Student: The target is bis(5'-nucleosyl)-tetraphosphatase [asymmetrical] from Caligidae: MTVVRASGFIIFRRASKGLEYLLLKASYGSKHWTPPKGHVDPGESIMETAIRETREESGLQPSTDFKILQDYQKVLKYEVKSHKDGVIRSKETIYFLGEMLPEAKDVILSEEHTEFKWVSLADYAKISEFPDFLNALTEVEKFIKDQ

The starting minibinder is: SRGLPATPAEIELARSVVARLRRIYDEGELPALAESPPDSPEVERARELKILIRKLKTPRGLRALAAAGISLAEFNEYAGPFLPALRHAEDNGR

Predicted starting complex, target first:
Amino acid sequence: MTVVRASGFIIFRRASKGLEYLLLKASYGSKHWTPPKGHVDPGESIMETAIRETREESGLQPSTDFKILQDYQKVLKYEVKSHKDGVIRSKETIYFLGEMLPEAKDVILSEEHTEFKWVSLADYAKISEFPDFLNALTEVEKFIKDQ
Amino acid sequence: SRGLPATPAEIELARSVVARLRRIYDEGELPALAESPPDSPEVERARELKILIRKLKTPRGLRALAAAGISLAEFNEYAGPFLPALRHAEDNGR
């Protein structure tokens, strides 16, 4: 069994009705909504991957658009099944946490996504595709509010 | 640094990358790529091509495309469908 590793950023902003999280809609396949994330390239750390994928998929960069909340990460482990060979593979996605800065640029999508949304935890719960991500986001929100 | 002309090697790389992308698109290979396992030789080769695409999106790479006579619109016409298909294979459904 091969472990497939990805990383990205859960990015939040403080809106008038509470915290909102950035989700991107995939262009291909089942068109899931996830934070910016992607596969770890050879020779990259998980943080370097998260920064690169976030910049590529949303145009957002640390220090200019969001600040990284240090020492916080959320790890999701799940299994995926390839249609072509039927093999079940373990996947691990590591999310770092970022807070939008007041002077952040607008999101600019790449070809890999068709839409973006800023969603509250409550709104995500109504449409959630992944119970493990809903739980993860719930824990992230508790962490943010306890700061 | 400003403005060194694209080298012949850089121009040829730009041409070969776009020709590969065009062939993949024209021959209908993208659906098979998208459904390929993430650890397959097909996905490995596609990741190598993605690294070259990323290189061509830099200011130096854009200069090489222009010197090769390849418009940004043409480059995006072929890179645009390729990148989501590879991403789907890498995500493996999630």

All structures and binding effects here are computed, not measured.

The first mutant changes binder Gly80 to Ala and Asn92 to Asp. Gly80 grazes target Glu111, and Asn92 rests against target Val80 and Ser82. Does this raise, lower or preserve binding?

Tutor: It sharply lowers predicted binding. No reliable pose emerges, so contacts cannot explain why. The starting design remains the reference, the best so far, on which each mutant is built.

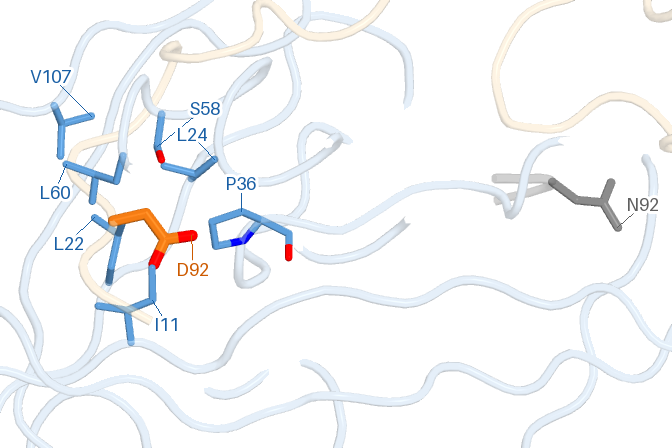
Asn92 to Asp, overlaid on the earlier pose near target Leu24, Pro36 and Ser58, with the old side chain gray, the new orange and target residues blue. Here and below, any dashes link polar atoms that lie close in one sampled model; the description keeps to bonds found in a majority of the models.

Student: How does Pro37 to His with His88 to Arg compare with the reference? Pro37, in a loop, touches target Asp85; His88, in helix 5, touches target Tyr28 and Gly29.

Tutor: It falls far short in the prediction. His37 hydrogen-bonds to Asp85, and Arg88 meets target Tyr28 and His83. However, binder Lys50 and Lys57 lose their salt bridges to target Glu112 and Glu111, which may outweigh the gains.

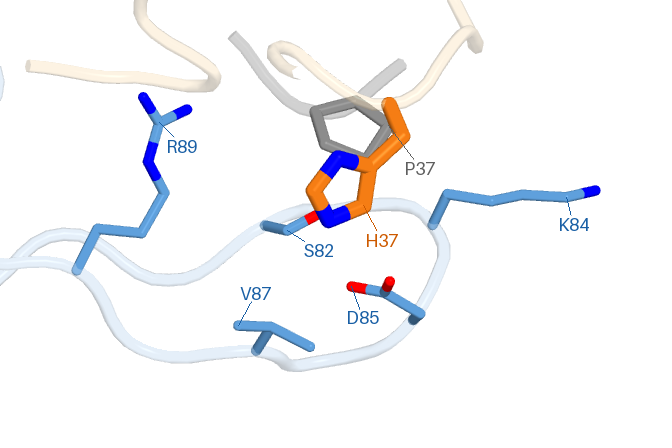
Pro37 to His, with target Lys84, Asp85 and Arg89.

Student: Is Asn76 to Arg with Asn92 to Ala favourable or unfavourable? Asn76, in helix 5, has no lasting contact; loop residue Asn92 touches target Val80 and Ser82.

Tutor: Favourable in the model, and this becomes the reference. Arg76 finds no steady partner either, while Ala92 keeps only Val80. A methyl group plausibly suits that nonpolar neighbour, but neither replacement is tested alone.

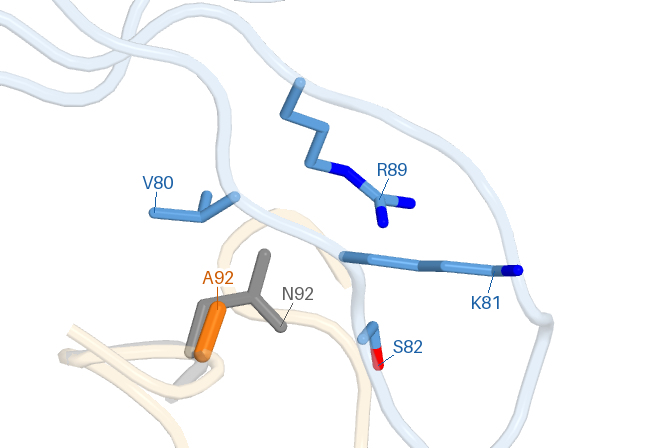
Asn92 to Ala, with target Val80 and Ser82.

Student: Arg54, in helix 3, forms salt bridges with target Asp41 and Glu56; Pro84, in helix 5, lies against target Ser27, Tyr28 and Glu111. Claim: Arg54 to Ser with Pro84 to Lys binds better. Agree?

Tutor: Disagree; it is predicted to bind far worse. Ser54 offers only a hydrogen bond to Glu56, and the new lysine leans on target Glu112 instead. Both positions seem to lose their close fit.

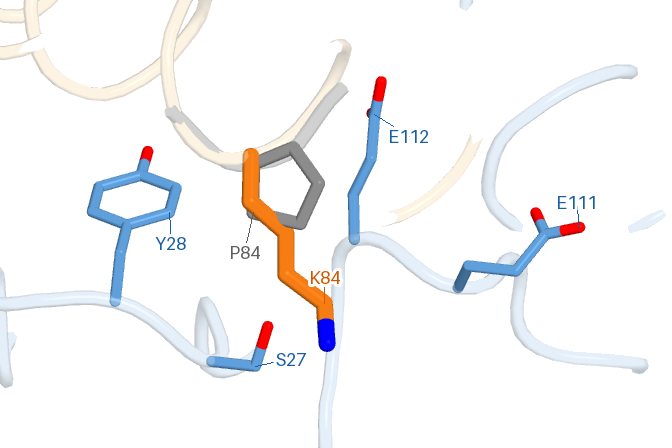
Pro84 to Lys, with target Ser27, Tyr28, Glu111 and Glu112.

Student: Does Asp39 to Glu with Arg87 to Asp tighten or loosen the modelled complex? Loop residue Asp39 contacts target Thr2 and Arg89. Arg87, in helix 5, pairs with target Glu57 and Glu112 and hydrogen-bonds to the backbone of target Lys37.

Tutor: It loosens the modelled complex greatly. Glu39 keeps the salt bridge to Arg89, but Asp87 brings negative charge beside both target glutamates, making repulsion the likely cause.

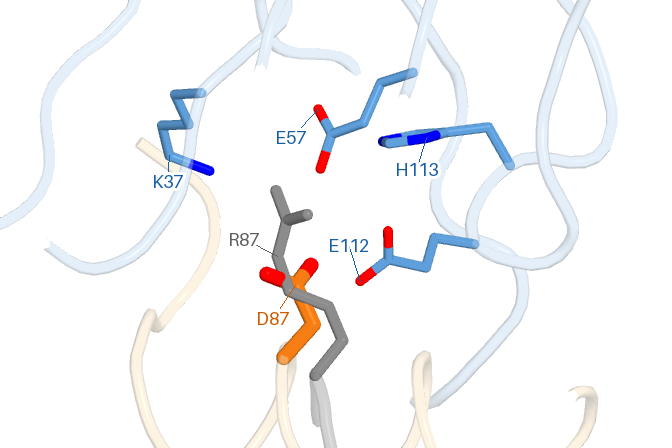
Arg87 to Asp, with target Lys37, Glu57 and Glu112.

Student: Does Arg47 to His with Arg87 to Thr raise, lower or preserve binding? Arg47, in helix 3, only brushes target His39 here, while Arg87 holds those glutamates.

Tutor: It lowers predicted binding. His47 hydrogen-bonds to target Asp41 and Thr87 to target Glu112. Short, neutral threonine probably cannot make up for the lost salt bridges.

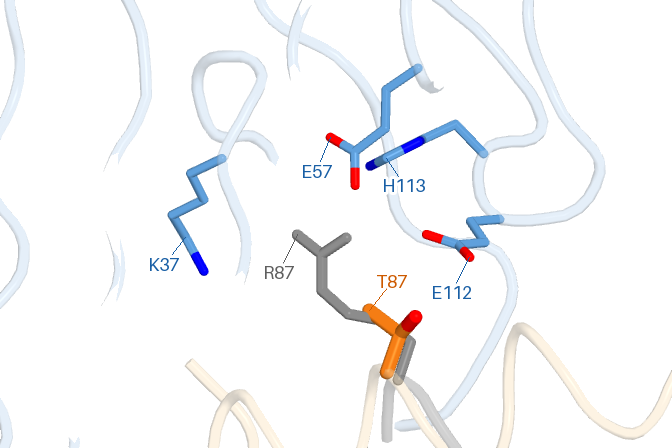
Arg87 to Thr, with target Glu57, Glu112 and His113.

Student: How does Arg87 to Ser with Asp91 to Lys compare? Arg87 has the same partners, and Asp91, a helical turn along, forms salt bridges with target Lys37 and Lys91.

Tutor: Its computed affinity falls short of the reference. Ser87 hydrogen-bonds to target Glu112, and the binder's new lysine hardly engages anything. Both sites lose charge pairing, which likely explains the drop.

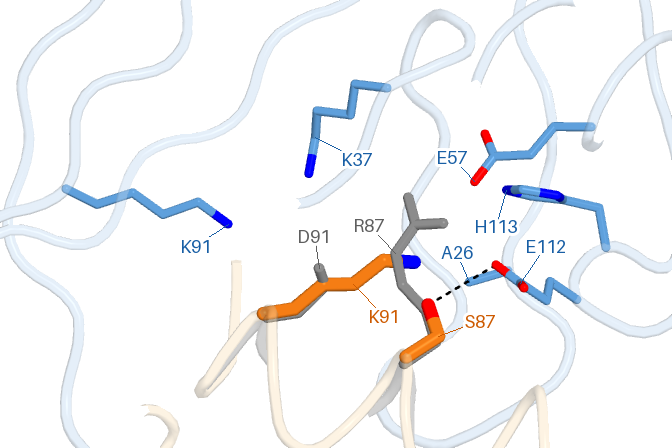
Arg87 to Ser and Asp91 to Lys, with target Lys37, Glu57, Lys91 and Glu112.

Student: Is Pro84 to Arg with His88 to Glu favourable or unfavourable? Both old residues touch target Tyr28, and the proline also meets target Ser27 and Glu111.

Tutor: Strongly unfavourable, as modelled. Arg84 only skims the proline's partners, while Glu88 trades Tyr28 for hydrogen bonds with target Gly29 and Lys84. Binder Ala34 also leaves Tyr28, suggesting that packing around this ring matters.

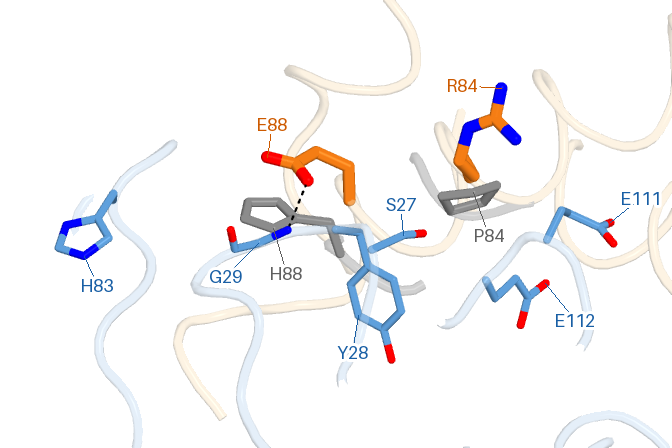
Pro84 to Arg and His88 to Glu, with target Tyr28, Gly29 and Glu111.

Student: Pro37 rests on target Lys84 and Asp85, and Arg54 pairs with target Asp41 and Glu56. Claim: Pro37 to Val with Arg54 to Asn binds better. Agree?

Tutor: Disagree; it is expected to bind worse. Val37 touches target Asp85 and Arg89, and Asn54 hydrogen-bonds to Glu56. Like serine, asparagine may be too small to cover this patch.

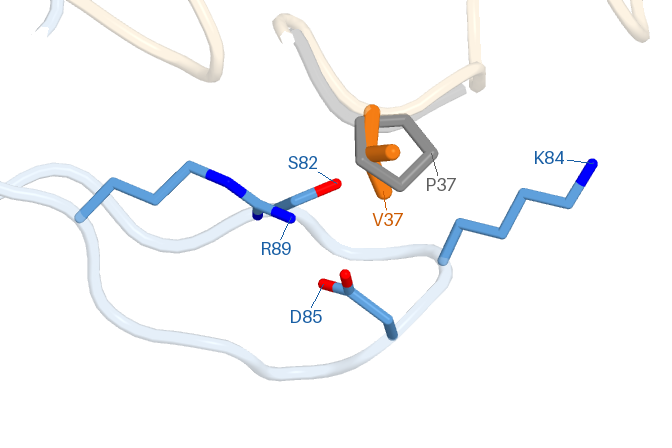
Pro37 to Val, with target Lys84, Asp85 and Arg89.

Student: Does Arg54 to Phe with Arg87 to Lys tighten or loosen the complex? Arg54 has its acidic partners but also sits beside positive target Arg52; Arg87 bridges target Glu57 and Glu112.

Tutor: It tightens the modelled complex, and both replacements enter the reference. Phe54 lies against target Glu56 and Ser110, perhaps supplying bulk without repelling Arg52. Lys87 loses the Glu112 bridge but keeps Glu57 and the bond to target Lys37's backbone. Their contributions cannot be separated.

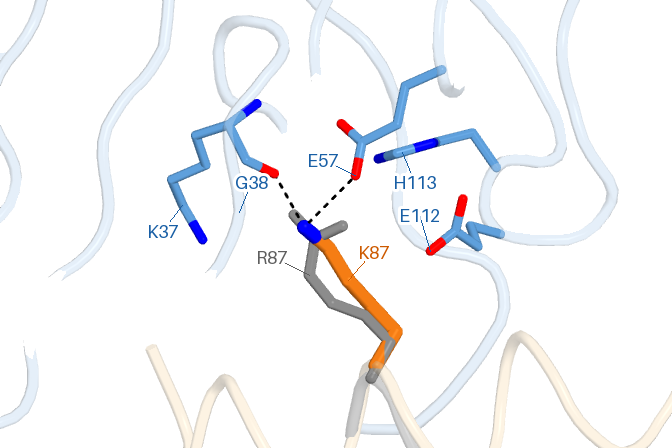
Arg87 to Lys, with target Lys37, Glu57 and Glu112.

Student: In helix 5, Ala85 grazes target Tyr28 and Glu90 rests on target His39. Does Ala85 to Leu with Glu90 to Tyr raise, lower or preserve binding?

Tutor: It lowers predicted binding steeply. The larger side chains might crowd the interface, but with no dependable pose that is a guess.

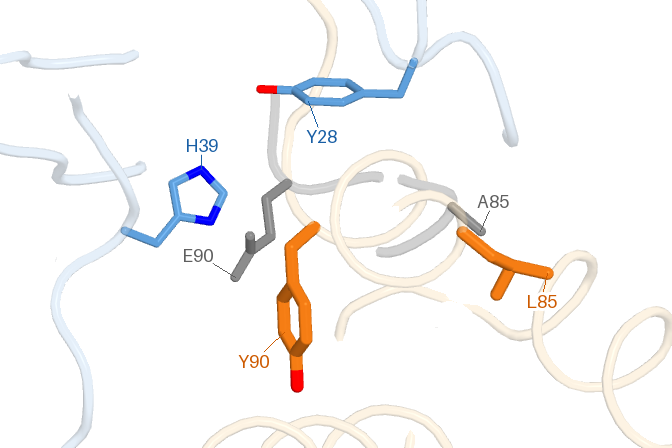
Ala85 to Leu and Glu90 to Tyr, with target Tyr28 and His39.

Student: How does His88 to Val with Gly93 to Asp compare? His88 touches target Tyr28, and Gly93, in the tail, hydrogen-bonds through its backbone to target His32.

Tutor: It is predicted to fall short. Val88 still touches Tyr28, but Asp93 loses the His32 bond, and binder loop residues Pro37 and Pro38 shed contacts. The binder may be seated less well.

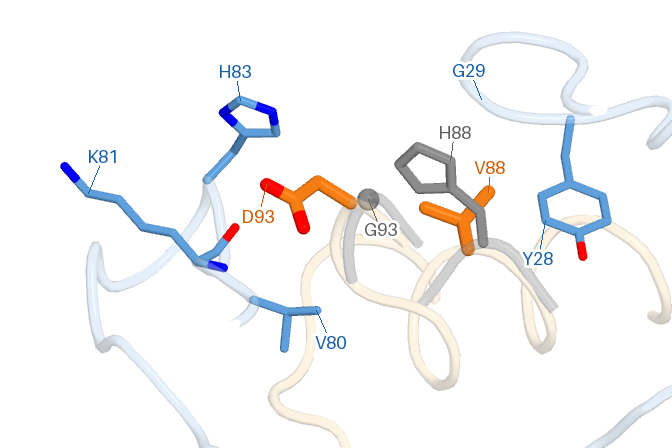
His88 to Val and Gly93 to Asp, with target Tyr28, Gly29 and His83.

Student: Is Ile51 to Val with Gly93 to Asp favourable or unfavourable? Ile51, in helix 3, scarcely reaches target Asp41, and Gly93 has that His32 bond.

Tutor: Favourable by prediction, giving a new reference. Val51 has no steady contact, while Asp93 keeps the His32 bond and adds hydrogen bonds to target Ser30. These may help, but the same aspartate lacks them alongside Val88, so its value seems to depend on context.

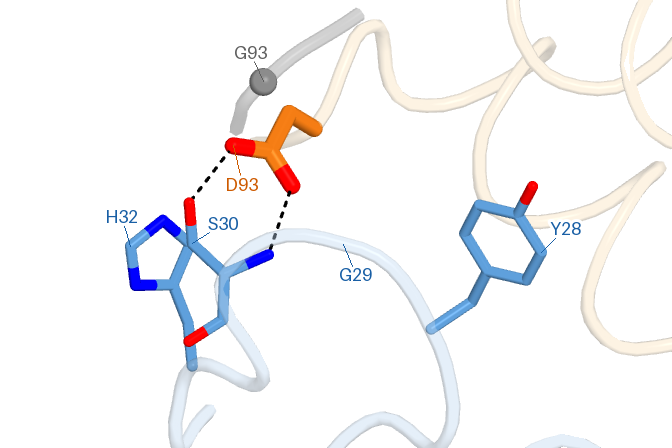
Gly93 to Asp, with target Ser30 and His32.

Student: His88 touches target Tyr28; Glu90 touches target His39, near the like charge of target Asp41. Claim: His88 to Leu with Glu90 to Asn binds better. Agree?

Tutor: Disagree; computed binding is worse. Leu88 keeps Tyr28, but Asn90 hardly reaches His39, and binder Ala34 and Glu35 lose their hold on the target. Those losses may outweigh any relief from repulsion.

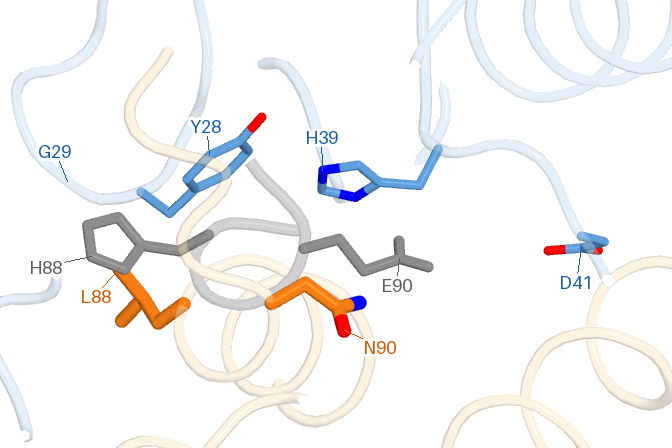
His88 to Leu and Glu90 to Asn, with target Tyr28, His39 and Asp41.

Student: Does Ser36 to Asp with Arg47 to Tyr tighten or loosen the complex? Loop residue Ser36 brushes target Ser82 and Lys84, and Arg47 now hydrogen-bonds to target His39.

Tutor: It loosens the modelled complex severely. The pose is too uncertain to show which replacement is responsible.

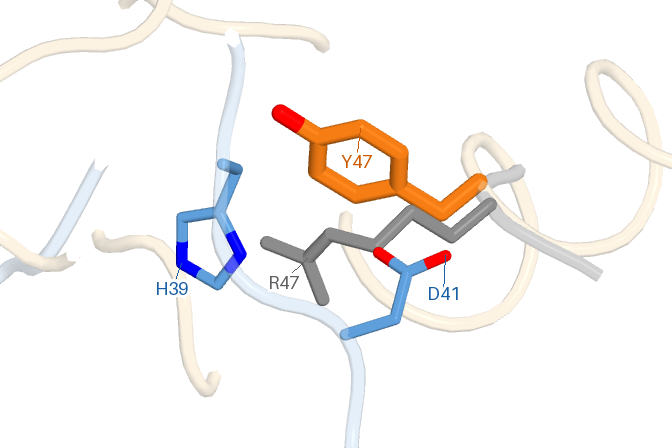
Arg47 to Tyr, overlaid on the earlier pose, with target His39 and Asp41.

Student: Lys57, in helix 3, forms a salt bridge with target Glu111, which Leu83 in helix 5 also touches. Does Lys57 to Arg with Leu83 to Met raise, lower or preserve binding?

Tutor: It lowers predicted binding. Arg57 keeps the bridge, Met83 shifts to target Glu112, and binder Phe54 loses target Ser110. Even conservative replacements apparently can disturb this fit.

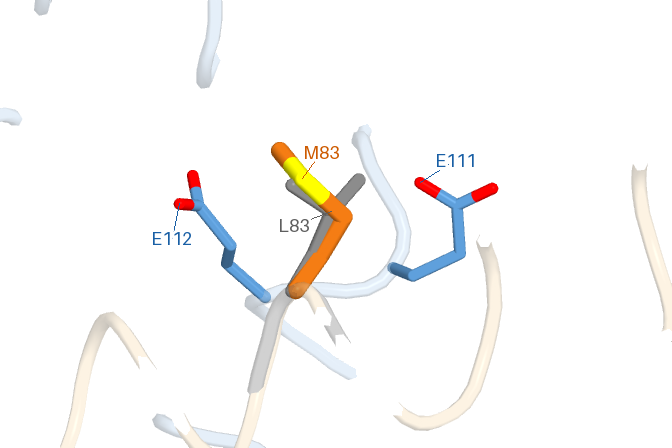
Leu83 to Met, with target Glu111 and Glu112.

Student: How does Pro84 to Arg with Glu90 to Leu compare? Pro84 nestles against target Ser27, Tyr28 and Glu111, and Glu90 against target His39.

Tutor: Its predicted affinity falls far short. Leu90 keeps His39, but Arg84 again makes only glancing contact, and binder Ala34 again leaves Tyr28. Compact proline probably fits where a long, charged chain cannot.

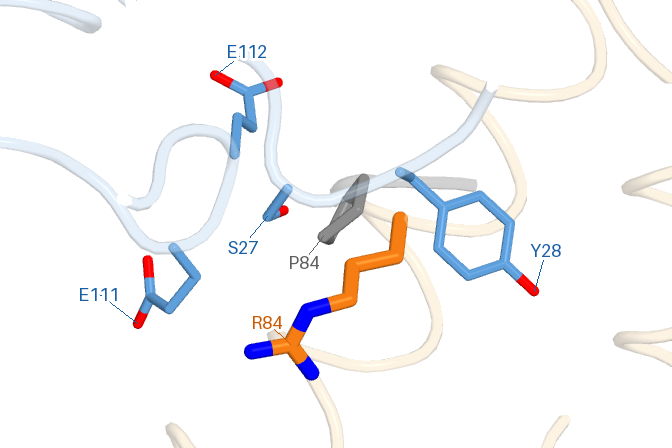
Pro84 to Arg, with target Ser27, Tyr28 and Glu111.

Student: Is Phe54 to Pro with Arg94 to Lys favourable or unfavourable? Phe54 covers target Glu56 and Ser110. Terminal Arg94 lies against target Tyr78 and Phe130 and pairs with target Asp132.

Tutor: Strongly unfavourable in the model. Pro54 loses contact and may distort helix 3. Lys94 moves to target Ser30, His32 and Lys81, perhaps because it lacks arginine's flat guanidinium group, which suits aromatic and acidic neighbours together.

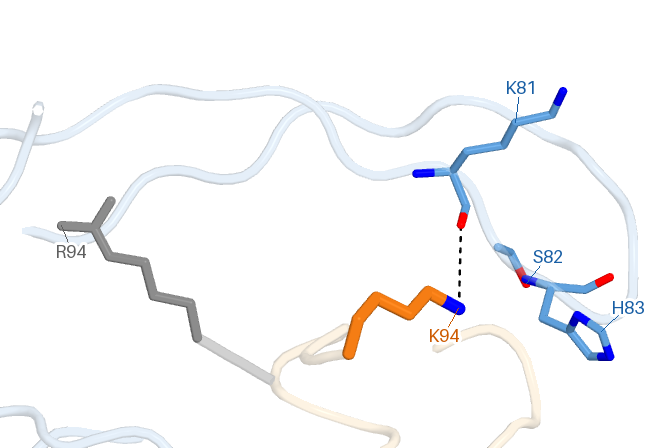
Arg94 to Lys, with the old binder overlaid on the new pose, near target Lys81, Ser82 and His83.

Student: Which design is best overall?

Tutor: The one carrying Ile51 to Val, Arg54 to Phe, Asn76 to Arg, Arg87 to Lys, Asn92 to Ala and Gly93 to Asp. It is predicted to bind far better than the start: SRGLPATPAEIELARSVVARLRRIYDEGELPALAESPPDSPEVERARELKVLIFKLKTPRGLRALAAAGISLAEFREYAGPFLPALKHAEDADR

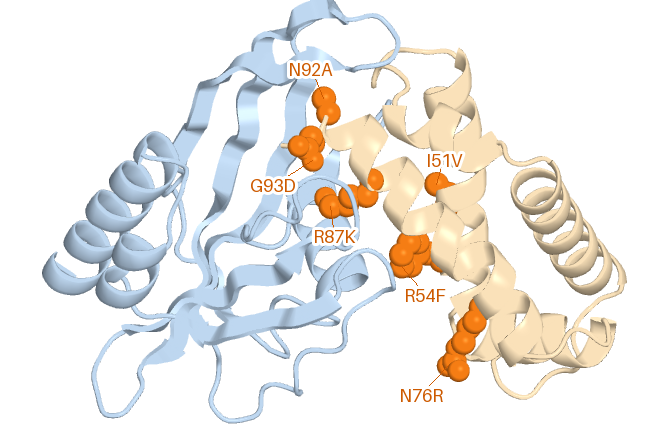
The final complex, with the target pale blue, the binder pale orange and side chains that differ from the start as orange spheres.

Student: What does this target want from a binder?

Tutor: Replacements come in pairs, so each preference is an inference. In helix 5, the predictions favour a long positive side chain at 87 facing target Glu57 and Glu112, an acid at 91 facing target Lys37 and Lys91, and Pro84 and His88 against target Tyr28.

In helix 3, they favour bulk at 54, where phenylalanine serves without a charge, along with Arg47 at target His39 and Lys57 at target Glu111. In the tail, they favour small Ala92 on target Val80, Asp93 when it can reach target Ser30, and Arg94 against target Tyr78, Phe130 and Asp132.

They argue against short or acidic residues at 87, long positive ones at 84, small polar residues or proline at 54, and lysine at 91 or 94. Every mutant replacing His88 also fares worse in prediction, even when the Tyr28 contact survives.